# A nanobody against a DUF2283 domain, swap by swap

The starting design is a 121-residue nanobody set against a DUF2283 domain-containing protein from the Patescibacteria group.

Target: MGKQTFHLKYDPDTDILNVSFGRARKSVSVEQEPEVFVRIDTENQEIAGFTVLGFKNSFLTRKQELTFTP

Starting nanobody: QVQLVESGGGLVQAGGSLRLSCAASGYTDGVFIMGWFRQAPGKEREGVAAMLLDLGVKLYADSVKGRFTISRDKGKNTVYLQMDSLKPEDTATYYCAALEIASPSRVRRHWGQGTQVTVSS

The two are predicted to dock like this:
Amino acid sequence: MGKQTFHLKYDPDTDILNVSFGRARKSVSVEQEPEVFVRIDTENQEIAGFTVLGFKNSFLTRKQELTFTP
Amino acid sequence: QVQLVESGGGLVQAGGSLRLSCAASGYTDGVFIMGWFRQAPGKEREGVAAMLLDLGVKLYADSVKGRFTISRDKGKNTVYLQMDSLKPEDTATYYCAALEIASPSRVRRHWGQGTQVTVSS
């Protein structure tokens, strides 16, 4: 059984959710859709995490899945 | 894969209380949010409450804030929605929902079958 390791940070004052995969690493942010950003590891082009702005509204109203393209 | 089973719906008088539960089963390692949506006939499905499971952060729609409380059993994949001071406008089918990080590139959304809550005046 594989285990997906991820870490969450949520700031209620800014309503921003950050999800990070694995250890901290240098990355660049790429907008996938309005208010949804994927972070791409600059060395190996792996997805390092994603960021959702306006997270409360996004979760409470969004019905679609999210898919990220590196 | 991830399966969600709700229970606890029913008929209750206005001002009363109900407690919904949702048990997640299957391969749940990637589930990071569980919560509740509701849908009344002729209306769009709307978010009610959610919990970022490991952080314990709780989110509520303005219409239920102060009346509904989301919680979870420690160490289990079960969440609850305590619904107090119920109003006829809370009548709806309530759906459990979960977000799963299925891979670094995909966040899946899972739904339960729904449980009916009817609030009579």
């Amino acid at each position: 059984m594989g285990k997906q390791t991820f870490h969450l940070k949520y700031d209620p004052d800014t309503d921003i959710l950050n999800v990070s995969f694995g250890r901290a690493r240098k990355s660049v942010s790429v907008e996938q859709e309005p208010e949804v950003f994927v972070r791409i590891d600059t060395e190996n082009q792996e997805i390092a995490g994603f960021t959702v702005l306006g997270f409360k509204n996004s979760f409470l109203t969004r019905k679609q899945e999210l898919t990220f393209t590196p | 894969q991830v399966q969600l089973v709700e229970s606890g719906g029913g008929l209750v008088q206005a001002g009363g209380s109900l407690r919904l539960s949702c048990a997640a089963s299957g391969y749940t390692d990637g589930v990071f949010i569980m919560g509740w949506f509701r849908q009344a006939p002729g209306k769009e499905r709307e978010g009610v409450a959610a919990m970022l499971l490991d952080l314990g952060v709780k989110l509520y729609a303005d219409s239920v804030k102060g009346r509904f409380t989301i919680s979870r059993d420690k160490g289990k994949n079960t969440v609850y929605l305590q619904m107090d001071s119920l109003k006829p406008e809370d009548t709806a089918t309530y759906y459990c929902a979960a977000l799963e990080i299925a891979s670094p590139s995909r966040v899946r959304r899972h739904w339960g079958q729904g449980t009916q809550v009817t609030v009579s005046s």

Numbering runs sequentially along each chain. All structures and binding effects here are computed and would need experimental confirmation.

The binder's CDR1 lies against target Phe6, Leu8, Phe55 and Phe59, and CDR2 covers target Tyr10 and its surroundings. CDR3 reaches target Phe21, Ile47 and Phe50 and forms backbone hydrogen bonds with target Leu66 and Phe68. The framework meets target Lys56, Phe59 and Leu60.

Every swap is in the binder, and each candidate is compared with the parent sequence, the best design up to that point.

## Gly30 to Phe and Ile101 to Val

With these swaps in place, predicted binding is far worse. In the parent, Gly30 of CDR1 grazes target Phe6, while Ile101 of CDR3 rests against target Phe6 and Phe21. The candidate has no reliable pose, and either added bulk or lost packing could be responsible.

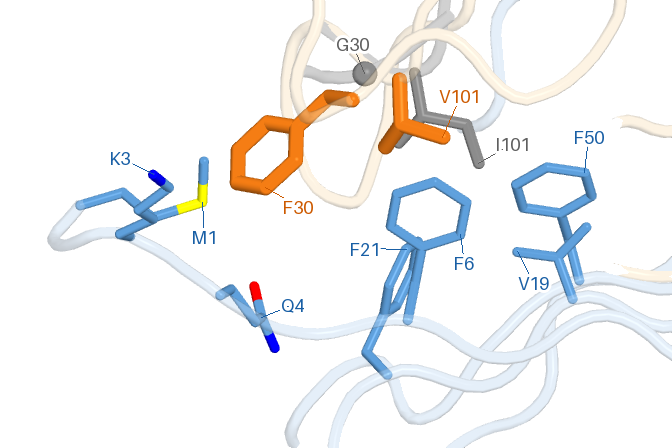
Ile101 to Val and Gly30 to Phe near target Phe6, Val19 and Phe21, with old side chains gray, new ones orange and target residues blue. Here and below, any dashes link polar atoms that lie close in one sampled model; the text counts only contacts that most of the models share.

## Ile33 to Val

This swap is computed to favor binding. The shorter CDR1 side chain keeps target Phe59 but gives up Phe55. Binder Arg109 gains a hydrogen bond to the target Phe59 backbone, while binder Asp62 loses its salt bridge to target Lys56. These mixed changes do not clearly explain the gain. Val33 joins the parent sequence.

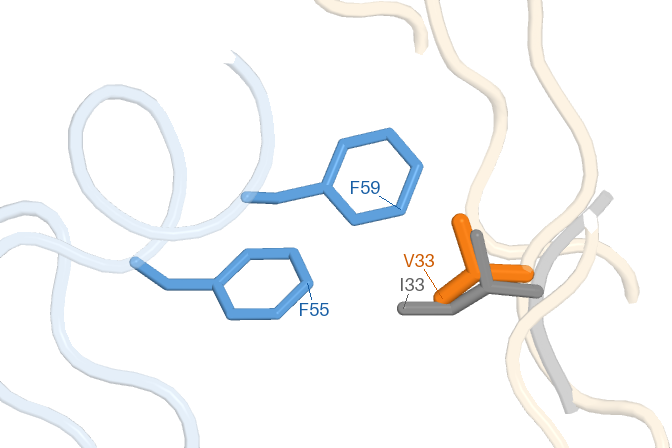
Ile33 to Val beside target Phe55 and Phe59.

## Phe32 to Leu and Arg106 to Asn

According to the model, this pair greatly diminishes binding. Leu32 still meets target Phe6 and Leu8, but neutral Asn106 loses arginine's salt bridge to target Glu65 and only brushes Leu66 and Thr67. The missing charge or the missing ring may matter; the pair cannot tell us which.

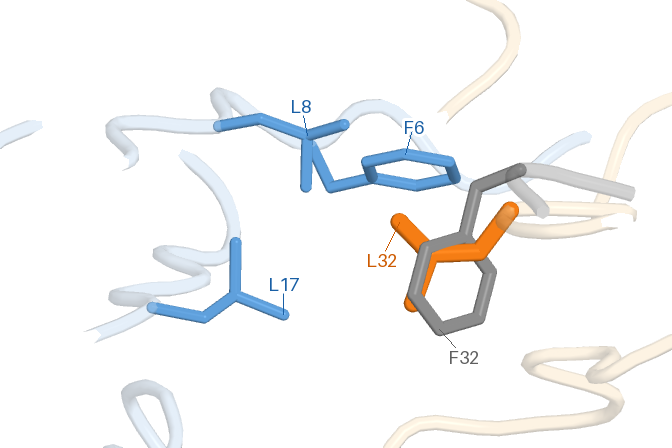
Phe32 to Leu beside target Phe6, Leu8 and Leu17.

## Ile101 to Arg

If Ile101 becomes Arg, binding is expected to weaken sharply. The model finds no dependable pose. Isoleucine sits against target Phe6 and Phe21, a nonpolar patch that probably cannot compensate for burying a charge.

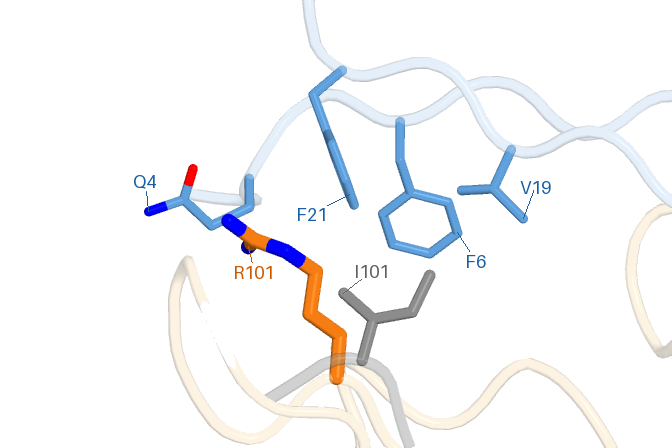
Ile101 to Arg, overlaid on the parent pose, with target Phe6, Val19 and Phe21.

## Ile101 to Tyr

For this swap, the prediction is much worse binding, with no trustworthy pose. A ring might seem a natural partner for target Phe6 and Phe21, but tyrosine is larger and carries a hydroxyl. The site appears to care about shape as well as hydrophobicity.

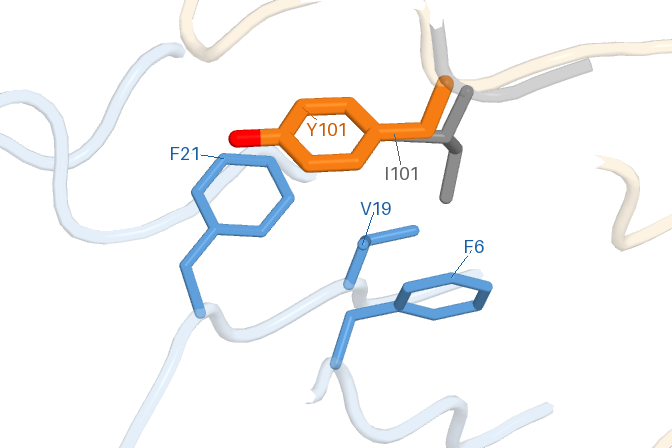
Ile101 to Tyr near target Phe6, Val19 and Phe21.

## Val33 to Pro and Arg109 to Phe

With both swaps, modelled binding falls steeply, and the placement becomes uncertain. In the parent, both residues touch target Phe59, and Arg109 hydrogen-bonds to the backbone of target Phe59 and Arg62. Phenylalanine's side chain cannot donate those bonds, and proline could distort CDR1, but neither effect is isolated.

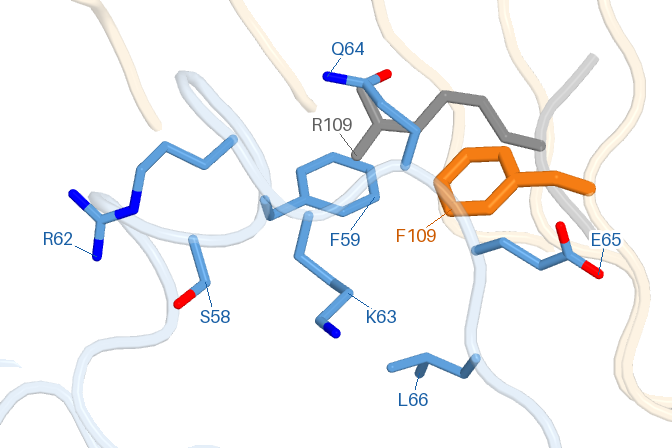
Arg109 to Phe near target Phe59, Arg62 and Lys63.

## Pro104 to Asn

The computed effect of this swap is strongly unfavorable. Pro104 nestles against target Phe21 and Ile47, whereas the candidate cannot be placed with confidence. Proline offers a nonpolar surface and restrains the CDR3 backbone, and asparagine likely sacrifices both.

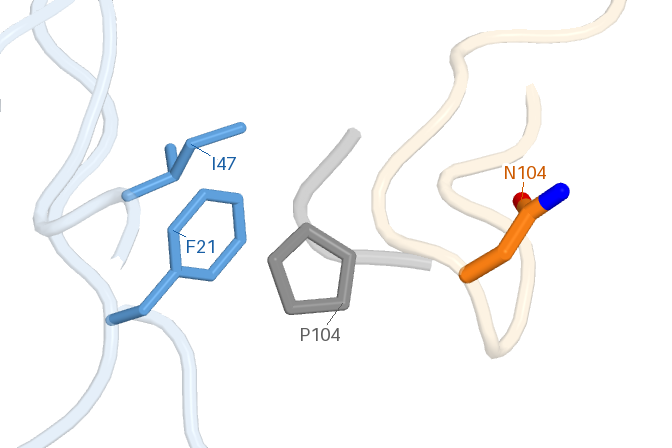
Pro104 to Asn, overlaid on the parent pose, with target Phe21 and Ile47.

## Leu52 to Phe and Val107 to Leu

The model suggests that these swaps leave binding about the same. Phe52 keeps target Tyr10 and Phe55 and adds Leu17. Leu107 keeps target Phe50 and the backbone bond to Leu66, and now also packs against that leucine. Both sites seem to tolerate extra hydrophobic bulk, but the parent sequence stays.

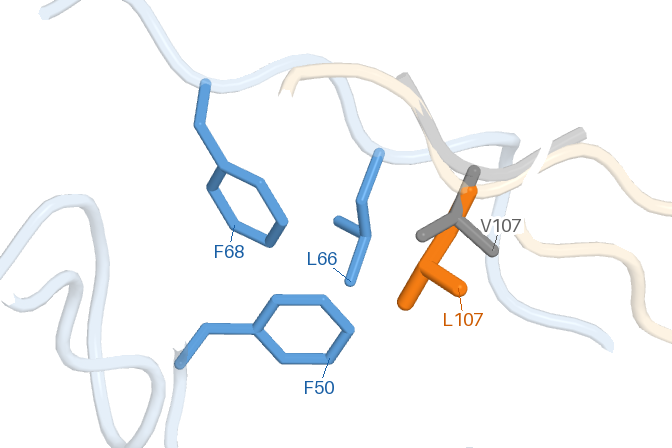
Val107 to Leu among target Phe50, Leu66 and Phe68.

## Arg108 to His

If His replaces Arg108, binding is predicted to drop substantially, and no convincing pose remains. Arg108 lies against target Glu65, so a shorter, mostly neutral histidine may suit that acidic neighbor poorly. This contact alone hardly explains so large a loss.

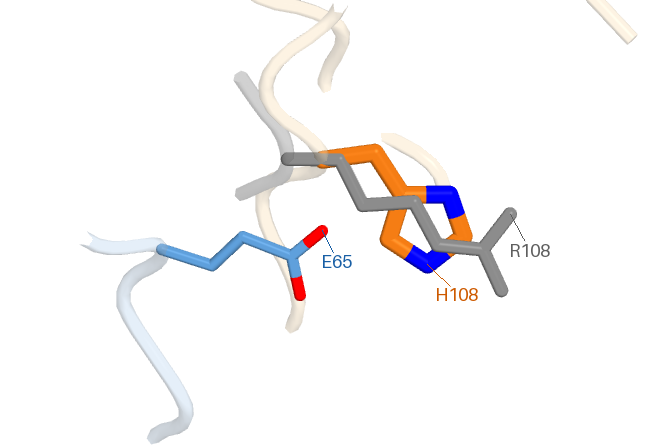
Arg108 to His, overlaid on the parent pose, with target Glu65.

## Leu52 to Ile

Here the prediction is better binding. Ile52 touches target Tyr10 and Phe55 just as leucine does, and binder Val33 gains contact with that same Phe55. Branching closer to the backbone may let CDR2 and CDR1 settle around the ring. Ile52 is carried forward with Val33.

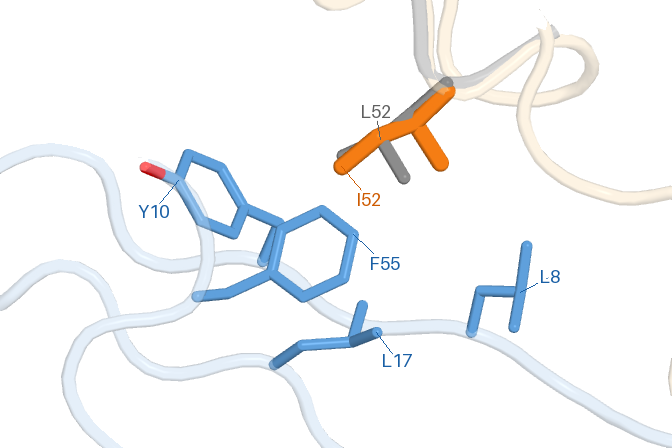
Leu52 to Ile among target Leu8, Tyr10, Leu17 and Phe55.

## Pro104 to Asp

With Asp104 in place, the binder is expected to bind far worse. Proline's contacts with target Gln4 and Phe21 give way to a glancing touch on Pro70. CDR3 also loses its backbone bonds to target Leu66 and Phe68 and the salt bridge to Glu65. As with asparagine, removing proline seems to unsettle the loop.

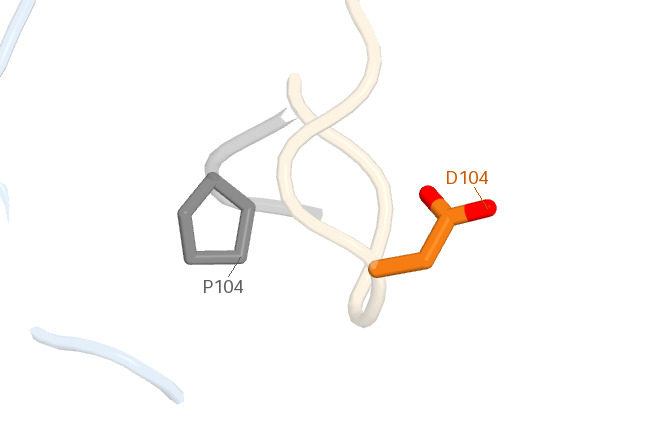
Pro104 to Asp, with the parent binder overlaid on the candidate's pose.

## Leu99 to Gln

This swap is computed to be roughly neutral. At the base of CDR3, Gln99 keeps target Phe59, loses Phe55 and hydrogen-bonds to the target Gln64 backbone. The new bond may offset the lost packing. The parent keeps leucine.

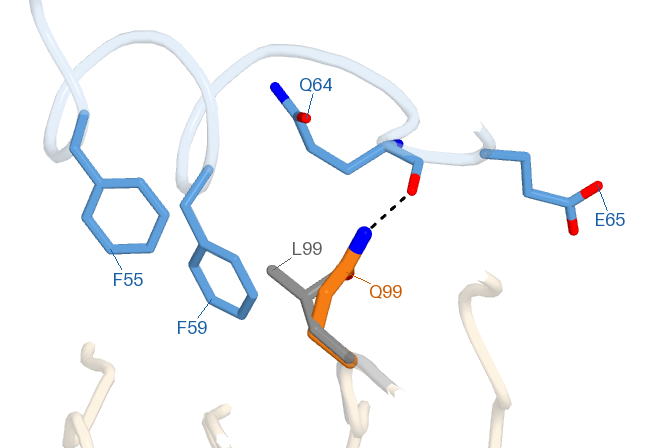
Leu99 to Gln near target Phe55, Phe59 and Gln64.

## Ala50 to Ile and Leu99 to Val

By the model's estimate, this pair reduces binding. In CDR2, Ile50 adds target Phe55 and Leu60 to alanine's contact with Phe59. However, Val99 and binder Val33 lose target Phe55, and binder Arg106 and Arg108 leave target Glu65. Redistributing bulk here may shift the whole fit, though neither swap is tested alone.

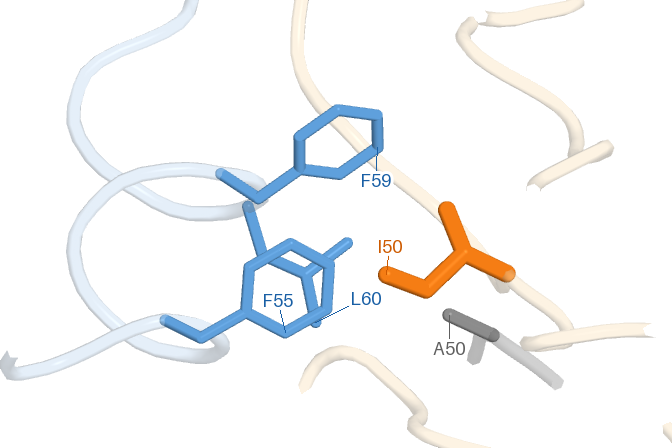
Ala50 to Ile beside target Phe55, Phe59 and Leu60.

## Asp29 to Phe and Ser105 to Glu

If both swaps are made, binding is expected to weaken. In CDR1, Asp29 lies against target Lys3, whereas Phe29 merely skims target Phe6. Glu105 keeps the backbone bond to target Phe68 and reaches Ile47. Removing an acid beside a lysine, or adding one beside an isoleucine, could account for the decline.

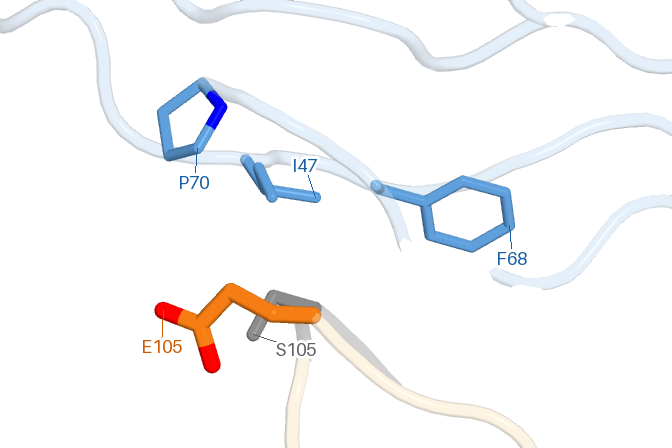
Ser105 to Glu near target Ile47, Phe68 and Pro70.

## Ile101 to Arg

For this swap, now made alongside Val33 and Ile52, the prediction is far worse binding. Isoleucine's packing against target Phe6 and Phe21 again gives way to an uncertain pose, supporting the inference that this patch rejects a long, charged side chain.

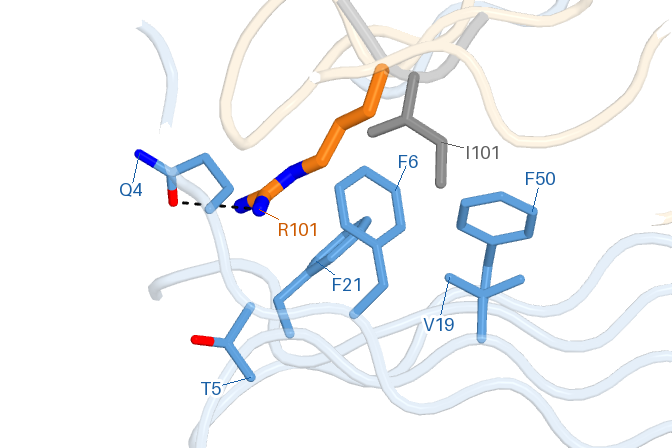
Ile101 to Arg near target Phe6, Val19, Phe21 and Phe50.

## Gly35 to Val

With valine here, modelled binding is worse. Gly35 has no lasting target contact, and Val35 only grazes target Leu60. Yet binder Val33 and Phe37 lose target Phe59, binder Gly47 loses its backbone bond to target Leu60, and binder Arg45 approaches the like-charged target Lys63. Glycine probably leaves room for the target helix.

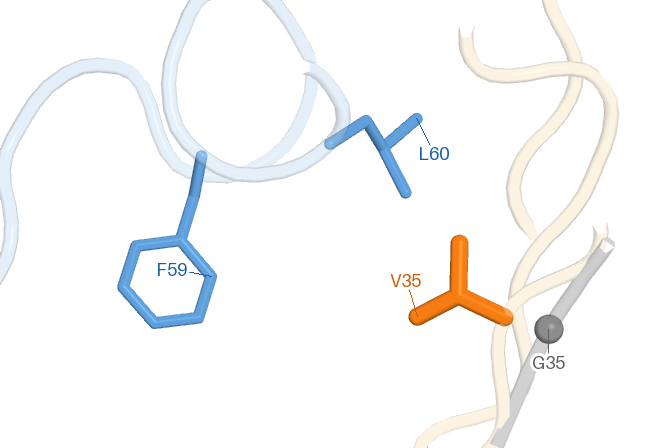
Gly35 to Val beside target Phe59 and Leu60.

## Ser105 to Ile and Arg109 to Trp

The computed effect of this pair is favorable. Ile105 keeps the backbone bond to target Phe68 and adds a nonpolar contact with Ile47. Trp109 trades arginine's contacts with target Phe59 and Arg62 for packing against Leu60, Lys63 and Glu65, with hydrogen bonds involving Lys63, Gln64 and Glu65.

Binder Phe37 moves from the target helix to Lys63, which binder Trp111 also meets, and Val33 loses target Phe59. Tryptophan's broad ring and hydrogen-bond donor plausibly suit this loop, but the credit belongs to the pair. Both swaps are kept.

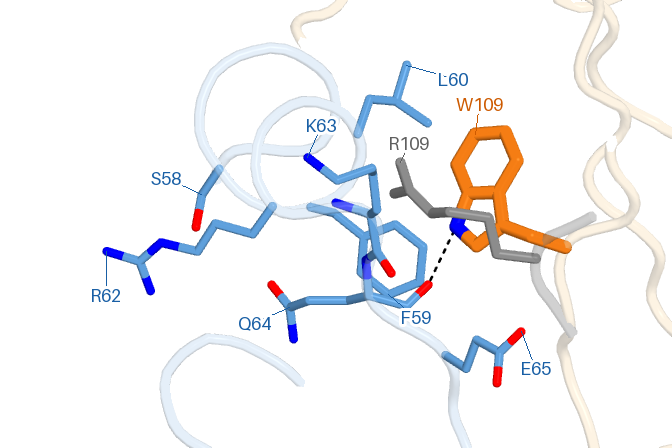
Arg109 to Trp near target Leu60, Lys63, Gln64 and Glu65.

## The resulting design

The best design overall carries Val33, Ile52, Ile105 and Trp109. It is predicted to bind far better than the start, with a confidently modelled interface.

Final nanobody: QVQLVESGGGLVQAGGSLRLSCAASGYTDGVFVMGWFRQAPGKEREGVAAMILDLGVKLYADSVKGRFTISRDKGKNTVYLQMDSLKPEDTATYYCAALEIASPIRVRWHWGQGTQVTVSS

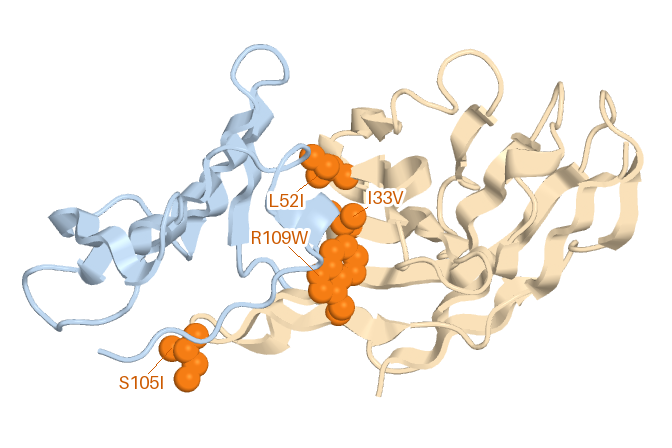
The final complex, with the target pale blue, the binder pale orange and the swapped side chains as orange spheres.

## What this target wants from a binder

The predictions favor closely fitted hydrophobic side chains on the target's aromatic surface. Binder Ile101 covers target Phe6, Val19 and Phe21, with Pro104 beside it on Phe21. Binder Phe32, Val33, Ile52 and Leu99 gather around target Phe55, with the branched residues at 33 and 52 each improving predicted binding on their own.

They also favor a CDR3 that pairs with the target backbone at Leu66 and Phe68, using nonpolar residues at binder positions 105 and 107. Together with Ile105, Trp109 suits the target loop from Lys63 to Glu65.

They argue against charged or bulky replacements for binder Ile101, polar replacements for Pro104, valine at Gly35 and histidine at Arg108. Losing the binder's Arg106 or Asp29 may also be costly, though that evidence comes only from paired swaps. Extra contacts alone do not ensure better predicted binding.